The starting design is a 126-residue nanobody with no clearly defined position on its target, 4-coumarate--CoA ligase (the sequence shown may be a single domain). All structures and outcomes are computational predictions, judged in silico by a model's score for the interface and not measured. Numbering is sequential along each chain, not by an antibody scheme.

Target sequence: MVVISHVGAPAELEALLLTHPEIADAAVIPFPDREVGQYPMAYIVRKGGSRLSETGVMEFVAKRVAPYKRIRKVAFVSAIPKNPSGKILRKDLIKLATSKL

Starting nanobody: EVQLLESGGGLVQAGDSLRLSCAASGRTYSVFFIGWFRQAPGKEREFVAAISLIDDNTYYADSVKGRFTISRDNAKNTVYLQMNSLKPEDTAIYYCAALQFADAAAVYRPKEYGYWGQGTQVTVSS

Modelled complex:
């Protein structure tokens, strides 16, 4: 068994989030934290008409993963940034989440 | 969950300058662009300028290029629209708006913006 504590978490959490009937698209990024180093943050596109809350997303994940994989921050957006081939622009999301307006 | 508050509008003479401010608060980490739109009486709301919060790239309507400058102050969570060489045609209510969509093609379309300020009136007399 190979344990790589952070490498698989974004893809695993994204796949899990996409099983939720009210989630149309998702991206997970590491968000910096002074105490734990980083924790998962999710950018979520809801399906049309959805009333899914941030708490609803976090609880959905918390029931299905180990505590260190729990999402601690959620942002609802209209679309996930992707390159023309459809790959999530994760660096852009990290930059946005960590910059000040 | 994002609140926007415009200020700085007023009555000025043609050729004058004016600076509008858009103060943002709330969950701004979901905002990819801040844009300015304007609406003259009897007309549709039209794009003026936008700035990307990721890379500070700026976008302008052709009618304002060279006269208007959009910028931001990270320390104050504020976006500015500096309007120079004002013309009577610039008379409108100016709105700032927040876009949660990362595609720059969307910046020009008011329907893509999810959060709007209340607007500030700019009147340019000749």
């Amino acid at each position: 068994m190979v344990v790589i504590s952070h490498v698989g978490a974004p893809a695993e959490l994204e796949a899990l989030l996409l099983t939720h009937p009210e989630i149309a698209d998702a991206a997970v990024i590491p968000f910096p934290d002074r105490e734990v180093g980083q924790y998962p943050m999710a950018y979520i596109v809801r399906k049309g008409g959805s009333r899914l809350s941030e708490t609803g997303v976090m609880e959905f994940v918390a029931k299905r993963v180990a505590p260190y994989k729990r999402i601690r921050k959620v942002a609802f957006v209209s679309a996930i940034p992707k390159n023309p081939s459809g790959k999530i622009l994760r660096k852009d999301l990290i930059k946005l989440a960590t910059s000040k307006l | 969950e994002v609140q926007l508050l415009e200020s700085g509008g007023g009555l000025v003479q043609a050729g004058d300058s004016l600076r509008l401010s858009c103060a943002a608060s709330g969950r701004t980490y979901s905002v990819f662009f801040i844009g300015w739109f304007r609406q003259a009486p009897g007309k549709e709301r039209e794009f003026v300028a936008a700035i990307s919060l990721i890379d500070d790239n700026t976008y302008y309507a052709d009618s304002v290029k060279g006269r208007f400058t959009i910028s931001r102050d990270n320390a104050k969570n504020t976006v500015y629209l500096q309007m120079n060489s004002l013309k009577p045609e610039d008379t409108a209510i100016y709105y700032c708006a927040a876009l949660q969509f990362a595609d720059a093609a969307a910046v020009y379309r008011p329907k893509e913006y999810g959060y709007w300020g209340q607007g500030t009136q700019v009147t340019v007399s000749s």

## Positions 29, 30 and 54

What happens when the binder's Tyr29 goes to His and Ser30 to Asp in CDR1, with Ile54 to Pro in CDR2? The mutant is inferior to the starting design by the score. It trades away hydrophobic surface and adds a charge, but neither design has a reliable pose, so contacts cannot explain the result.

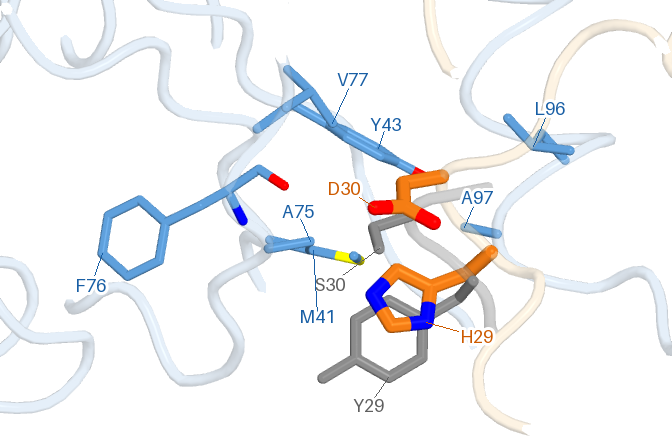
Tyr29 to His and Ser30 to Asp near the target's Met41, Tyr43 and Ala75, with old side chains gray, new ones orange and target residues blue. Only one of the repeated predictions is pictured each time, with dashes for its possible hydrogen bonds; the text counts only contacts that most of the models share.

## Positions 27 and 32

How does the starting design respond to Arg27 to Tyr and Phe32 to Val, both in CDR1? It underperforms in silico. The loop loses a positive charge at one position and an aromatic ring at the other, and its placement stays uncertain.

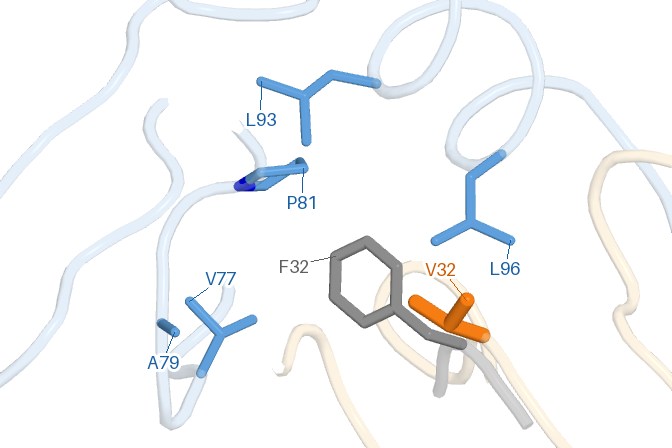
Phe32 to Val beside the target's Val77, Pro81, Leu93 and Leu96.

## Positions 28, 53 and 55

What about Thr28 to Ser in CDR1, with Leu53 to Val and Asp55 to Leu in CDR2? This mutant is also inferior by the score. Two side chains shrink and an acid turns hydrophobic, again without a dependable pose to interpret.

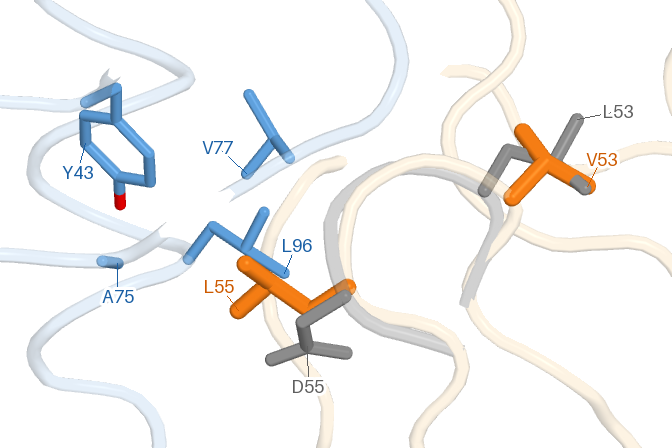
Leu53 to Val and Asp55 to Leu near the target's Tyr43, Val77 and Leu96, with the old binder overlaid on the new pose.

## Positions 33 and 100

What comes of Phe33 to Thr in CDR1 and Gln100 to Ser in CDR3? The mutant outperforms the starting design in silico and becomes the running best. A defined pose appears, with the binder's Ser100 resting against the target's Val77 and forming a backbone-to-backbone hydrogen bond with its Ser78. A small side chain may let the two main chains approach closely. Thr33 has no lasting contact, but could contribute by reshaping CDR1.

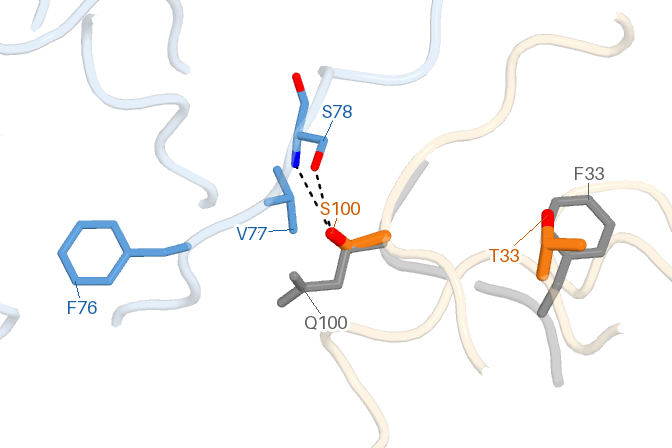
Gln100 to Ser and Phe33 to Thr, with the target's Phe76, Val77 and Ser78.

## Positions 27 and 54

How do Arg27 to Gln and Ile54 to Glu affect the running best? The mutant is far inferior by the score. The binder's Arg27 normally forms a salt bridge with the target's Glu54 and a hydrogen bond to its Val74 backbone, while the binder's Ile54 lies against the target's Pro81. Glutamine cannot form that salt bridge, and glutamate puts charge beside a nonpolar ring. Either might explain why the pose becomes uncertain.

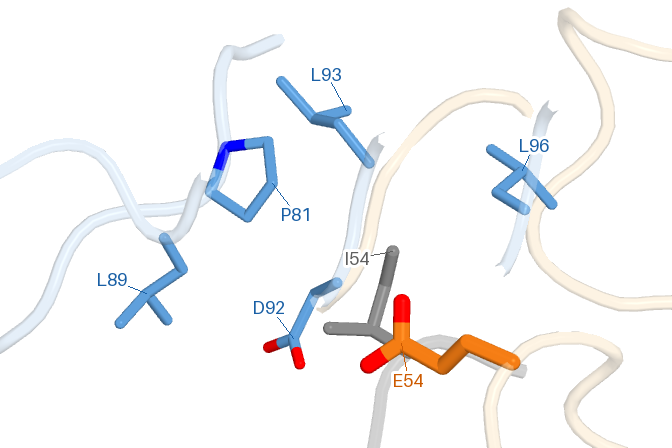
Ile54 to Glu beside the target's Pro81, Asp92 and Leu93.

## Positions 106 and 112

What do Ala106 to Lys and Glu112 to Ser do in CDR3? The mutant is about level with the running best by the score and is not kept. Neither position consistently touches the target before or after, which may be why the shift in charge matters so little.

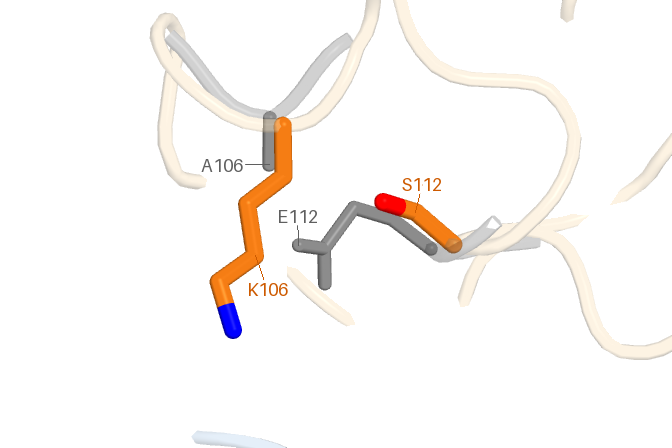
Ala106 to Lys and Glu112 to Ser, with no target residue close enough to show.

## Positions 29 and 100

How does Tyr29 to Gln fare alongside Ser100 to Thr? The pair underperforms heavily in silico, and the model can no longer place the binder reliably. Tyr29 ordinarily covers the target's Met41, Ala75 and Ala97, while its backbone hydrogen-bonds to the target's Tyr43. Glutamine probably covers this nonpolar patch less well, and threonine's extra methyl may crowd the backbone pairing at the target's Ser78.

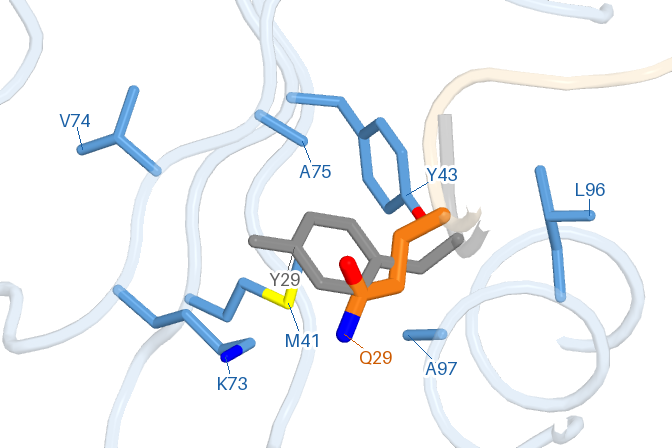
Tyr29 to Gln among the target's Met41, Tyr43, Ala75 and Ala97.

## Positions 54 and 101

What follows from Ile54 to Tyr in CDR2 and Phe101 to Leu in CDR3? By the score, the mutant is greatly inferior. In the running best, Ile54 meets the target's Pro81 and Phe101 leans on its Ser78 and Ala79; the mutant has no settled pose. Both replacements keep substantial hydrophobic surface, so shape may matter along this target loop.

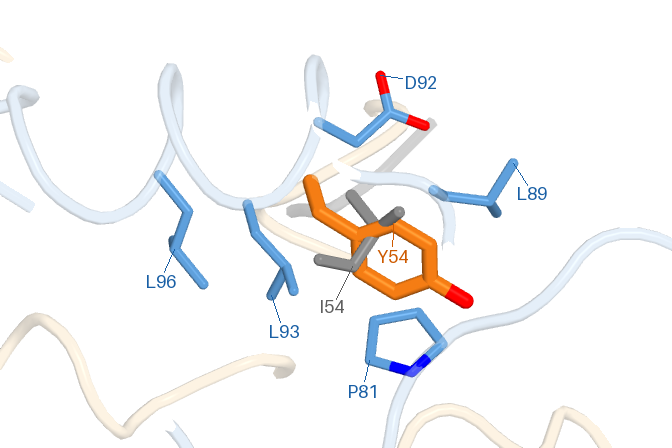
Ile54 to Tyr next to the target's Pro81, Leu89 and Leu93.

## Positions 32, 34 and 100

What is the effect of Phe32 to Val, Ile34 to Trp and Ser100 to Val? In silico, the mutant underperforms by a wide margin. The binder's Phe32 sits among the target's Tyr43, Val77, Pro81, Leu93 and Leu96, a hydrophobic hollow that valine is probably too short to fill. Val100 also adds a branch at the backbone pairing, and Trp34 adds bulk away from the interface. With no trustworthy pose, their effects cannot be separated.

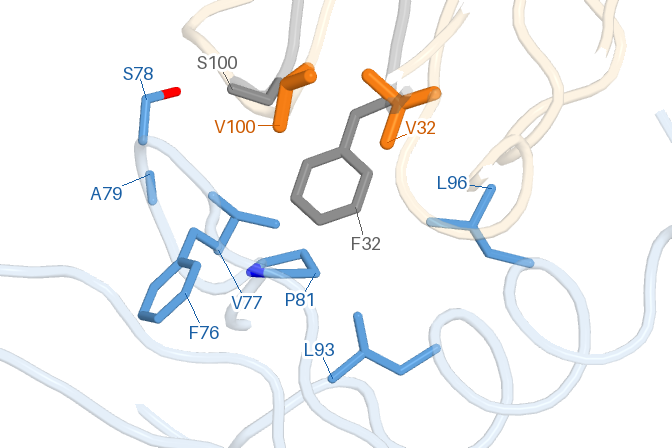
Phe32 to Val and Ser100 to Val, with the target's Val77, Ser78, Pro81 and Leu96.

## Positions 32 and 100

And Phe32 to Leu with Ser100 to Gln? This mutant is far inferior by the score too, and its placement is uncertain. Leucine lacks the flat ring that spans the target's hollow, while glutamine restores the starting residue opposite the target's Val77 and Ser78. Either mutation could loosen the modelled fit.

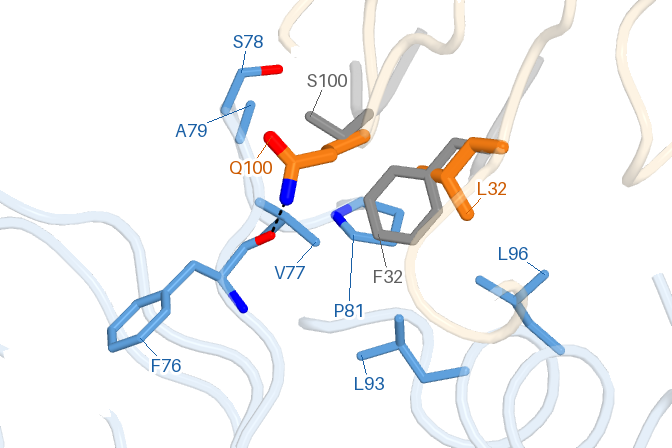
Phe32 to Leu and Ser100 to Gln, with the target's Val77, Ser78, Pro81 and Leu93.

## Positions 99, 104 and 112

What happens to CDR3 with Leu99 to Gly, Ala104 to Pro and Glu112 to Ser? The mutant outperforms the running best by a wide margin in silico and replaces it. None of the three positions holds a contact before or after. However, the binder's Ser100 gains a second backbone hydrogen bond, to the target's Ala79, while Phe101 eases away from the target's Ser78. Glycine permits unusual backbone angles and proline restricts them, so the loop may settle into a shape that pairs better. No single mutation can be credited.

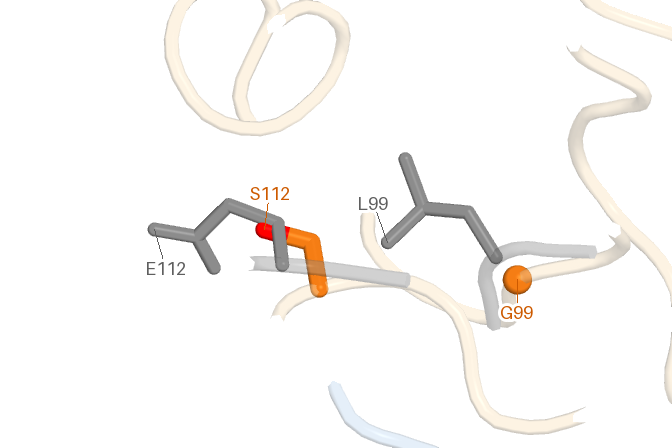
Leu99 to Gly and Glu112 to Ser, with no target residue within drawing range.

## Positions 30 and 34

How does the new running best take Ser30 to Tyr and Ile34 to Met? The result is far inferior by the score. Where Ser30 only grazes the target's Tyr43, Ala75 and Val77, tyrosine presses against the first two. The binder's framework Asn77 also gains a hydrogen bond to the target's Lys100 backbone, while position 34 stays clear of the target. These added contacts do not explain the drop.

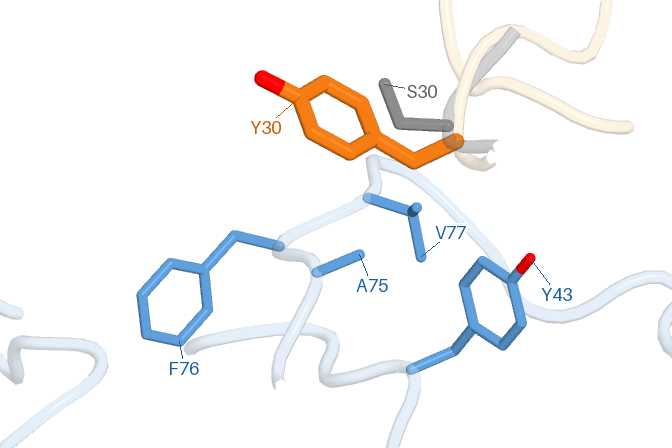
Ser30 to Tyr beside the target's Tyr43, Ala75 and Val77.

## Positions 30 and 100

What if Ser30 goes to Val and Ser100 to Ile? The mutant underperforms severely in silico and lacks a reliable pose. Besides its two backbone bonds, the binder's Ser100 uses its hydroxyl to hydrogen-bond with the backbone and side chain of the target's Ser78. Isoleucine has no such group, and both new residues put branched bulk where a small serine fits.

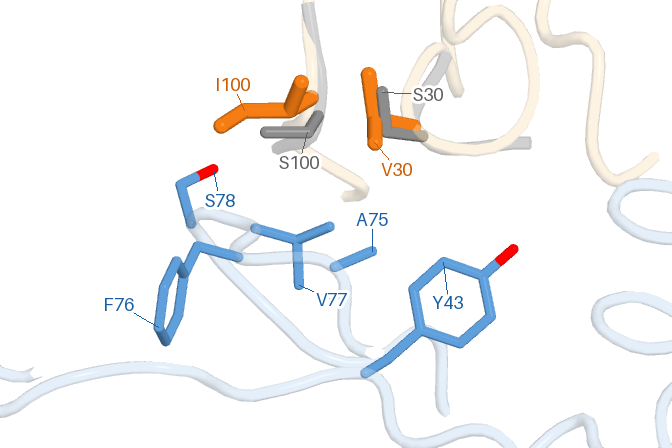
Ser100 to Ile and Ser30 to Val, with the target's Tyr43, Ala75, Val77 and Ser78.

## Positions 100 and 112

Where do Ser100 to Gln and Ser112 to Lys leave the design? It is inferior to the running best by the score. The pose survives: Gln100 keeps the contact with the target's Val77 and the backbone pairing with its Ser78, and reaches its Phe76 backbone with a new hydrogen bond. The binder's Ala102 also meets the target's Pro81. But the Ala79 pairing and serine's hydroxyl bonds are gone. Since position 112 stays out of contact, those losses are the likelier cause.

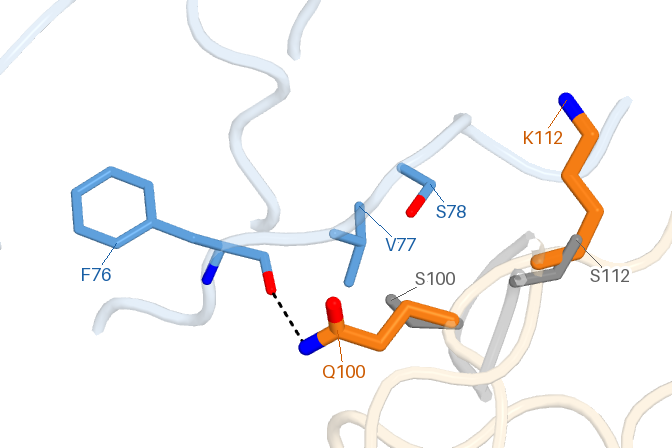
Ser100 to Gln and Ser112 to Lys, with the target's Phe76, Val77 and Ser78.

## Positions 54, 100 and 105

What about Ile54 to Ser, Ser100 to Gln and Ala105 to Leu? In silico, this combination underperforms badly, with no dependable pose. The previous mutant retains a pose with Gln100, so the other mutations probably add to the damage. Serine offers the target's Pro81 little of isoleucine's nonpolar surface, whereas Ala105 has no regular contact to lose.

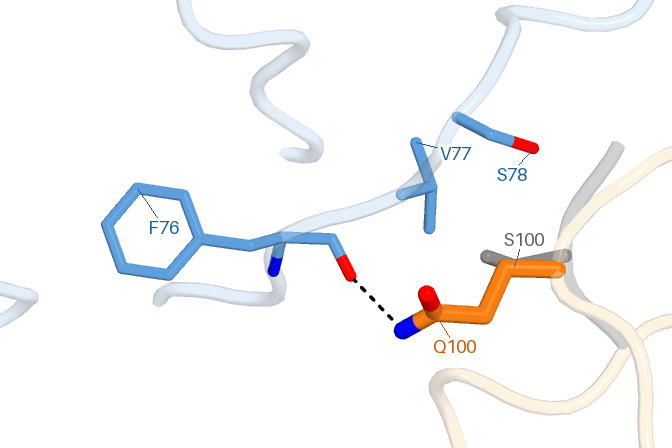
Ser100 to Gln beside the target's Phe76, Val77 and Ser78.

## Positions 34 and 53

How do Ile34 to Leu and Leu53 to Val compare? By the score they roughly match the running best, which stays unchanged. Position 34 remains off the interface. The binder's Leu53 rests on the target's Leu101, while the shorter valine just brushes its Leu96, suggesting that this contact has some leeway.

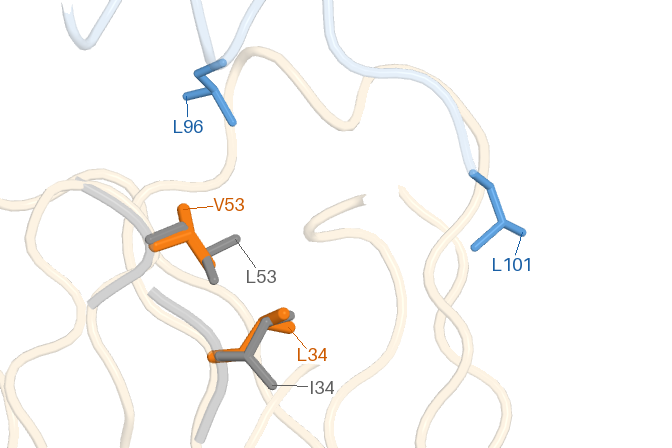
Leu53 to Val and Ile34 to Leu, with the target's Leu96 and Leu101.

## Positions 30, 54 and 101

What results from Ser30 to Ile, Ile54 to Asp and Phe101 to Glu? The mutant is greatly inferior by the score, and its pose is unresolved. Asp54 replaces a nonpolar contact with the target's Pro81 and may be repelled by the target's nearby Asp92. Ile30 and Glu101 bring bulk and charge, respectively, to positions that only skim the target, so the cause may be shared.

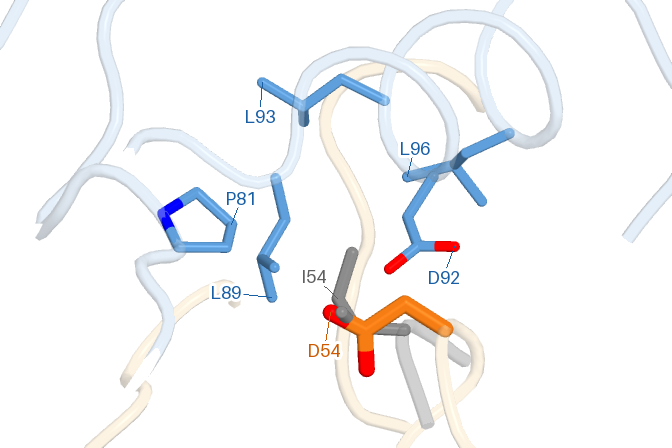
Ile54 to Asp near the target's Pro81 and Asp92, with the mutant overlaid on the earlier design's pose.

## Positions 55 and 103

What do Asp55 to Asn in CDR2 and Asp103 to Ser in CDR3 bring? The mutant outperforms the running best in silico and is kept. Neither position has a persistent contact before or after, so direct interactions do not account for the gain. Removing two negative charges might ease longer-range repulsion or alter the loops' shape.

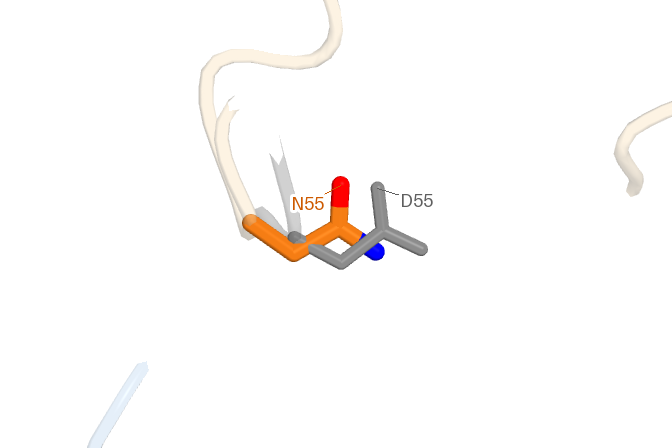
Asp55 to Asn, with no target residue near enough to appear.

## The resulting design

That mutant is the best overall, far superior to the start by the score and with a confidently predicted interface. It carries Phe33 to Thr, Asp55 to Asn, Leu99 to Gly, Gln100 to Ser, Asp103 to Ser, Ala104 to Pro and Glu112 to Ser.

Final nanobody: EVQLLESGGGLVQAGDSLRLSCAASGRTYSVFTIGWFRQAPGKEREFVAAISLINDNTYYADSVKGRFTISRDNAKNTVYLQMNSLKPEDTAIYYCAAGSFASPAAVYRPKSYGYWGQGTQVTVSS

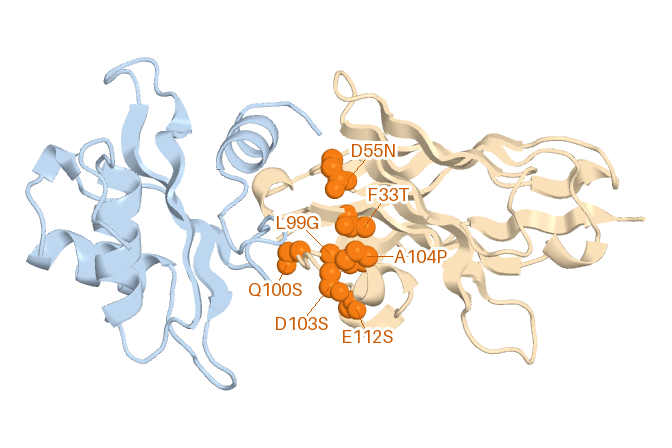
The final complex, with the target pale blue, the binder pale orange and side chains that differ from the start as orange spheres.

## What the target wants

The predictions favor a binder that covers the target's hydrophobic face and pairs with its adjoining loop. The binder's aromatic Tyr29 spans the target's Met41, Lys73, Ala75 and Ala97, and its Phe32 fills the hollow lined by the target's Tyr43, Val77, Pro81, Leu93 and Leu96. A small serine at binder position 100 bonds to the target's Ser78 and Ala79, apparently helped by a CDR3 containing Gly99 and Pro104.

Around this core, the predictions favor a positive Arg27 facing the target's Glu54, an aliphatic Ile54 against its Pro81, and a small Ser30. The binder's Thr28, Leu53 and Asn77 gather around the target's Leu101, and valine seems tolerated at position 53.

They argue against losing the rings at binder positions 29 and 32, enlarging positions 30 or 100, and putting acidic, polar or aromatic residues at 54. Because every mutant combines mutations, these preferences are inferred from recurring patterns. Positions outside the interface also deserve attention: of the seven retained mutations, only Ser100 steadily touches the target in the model.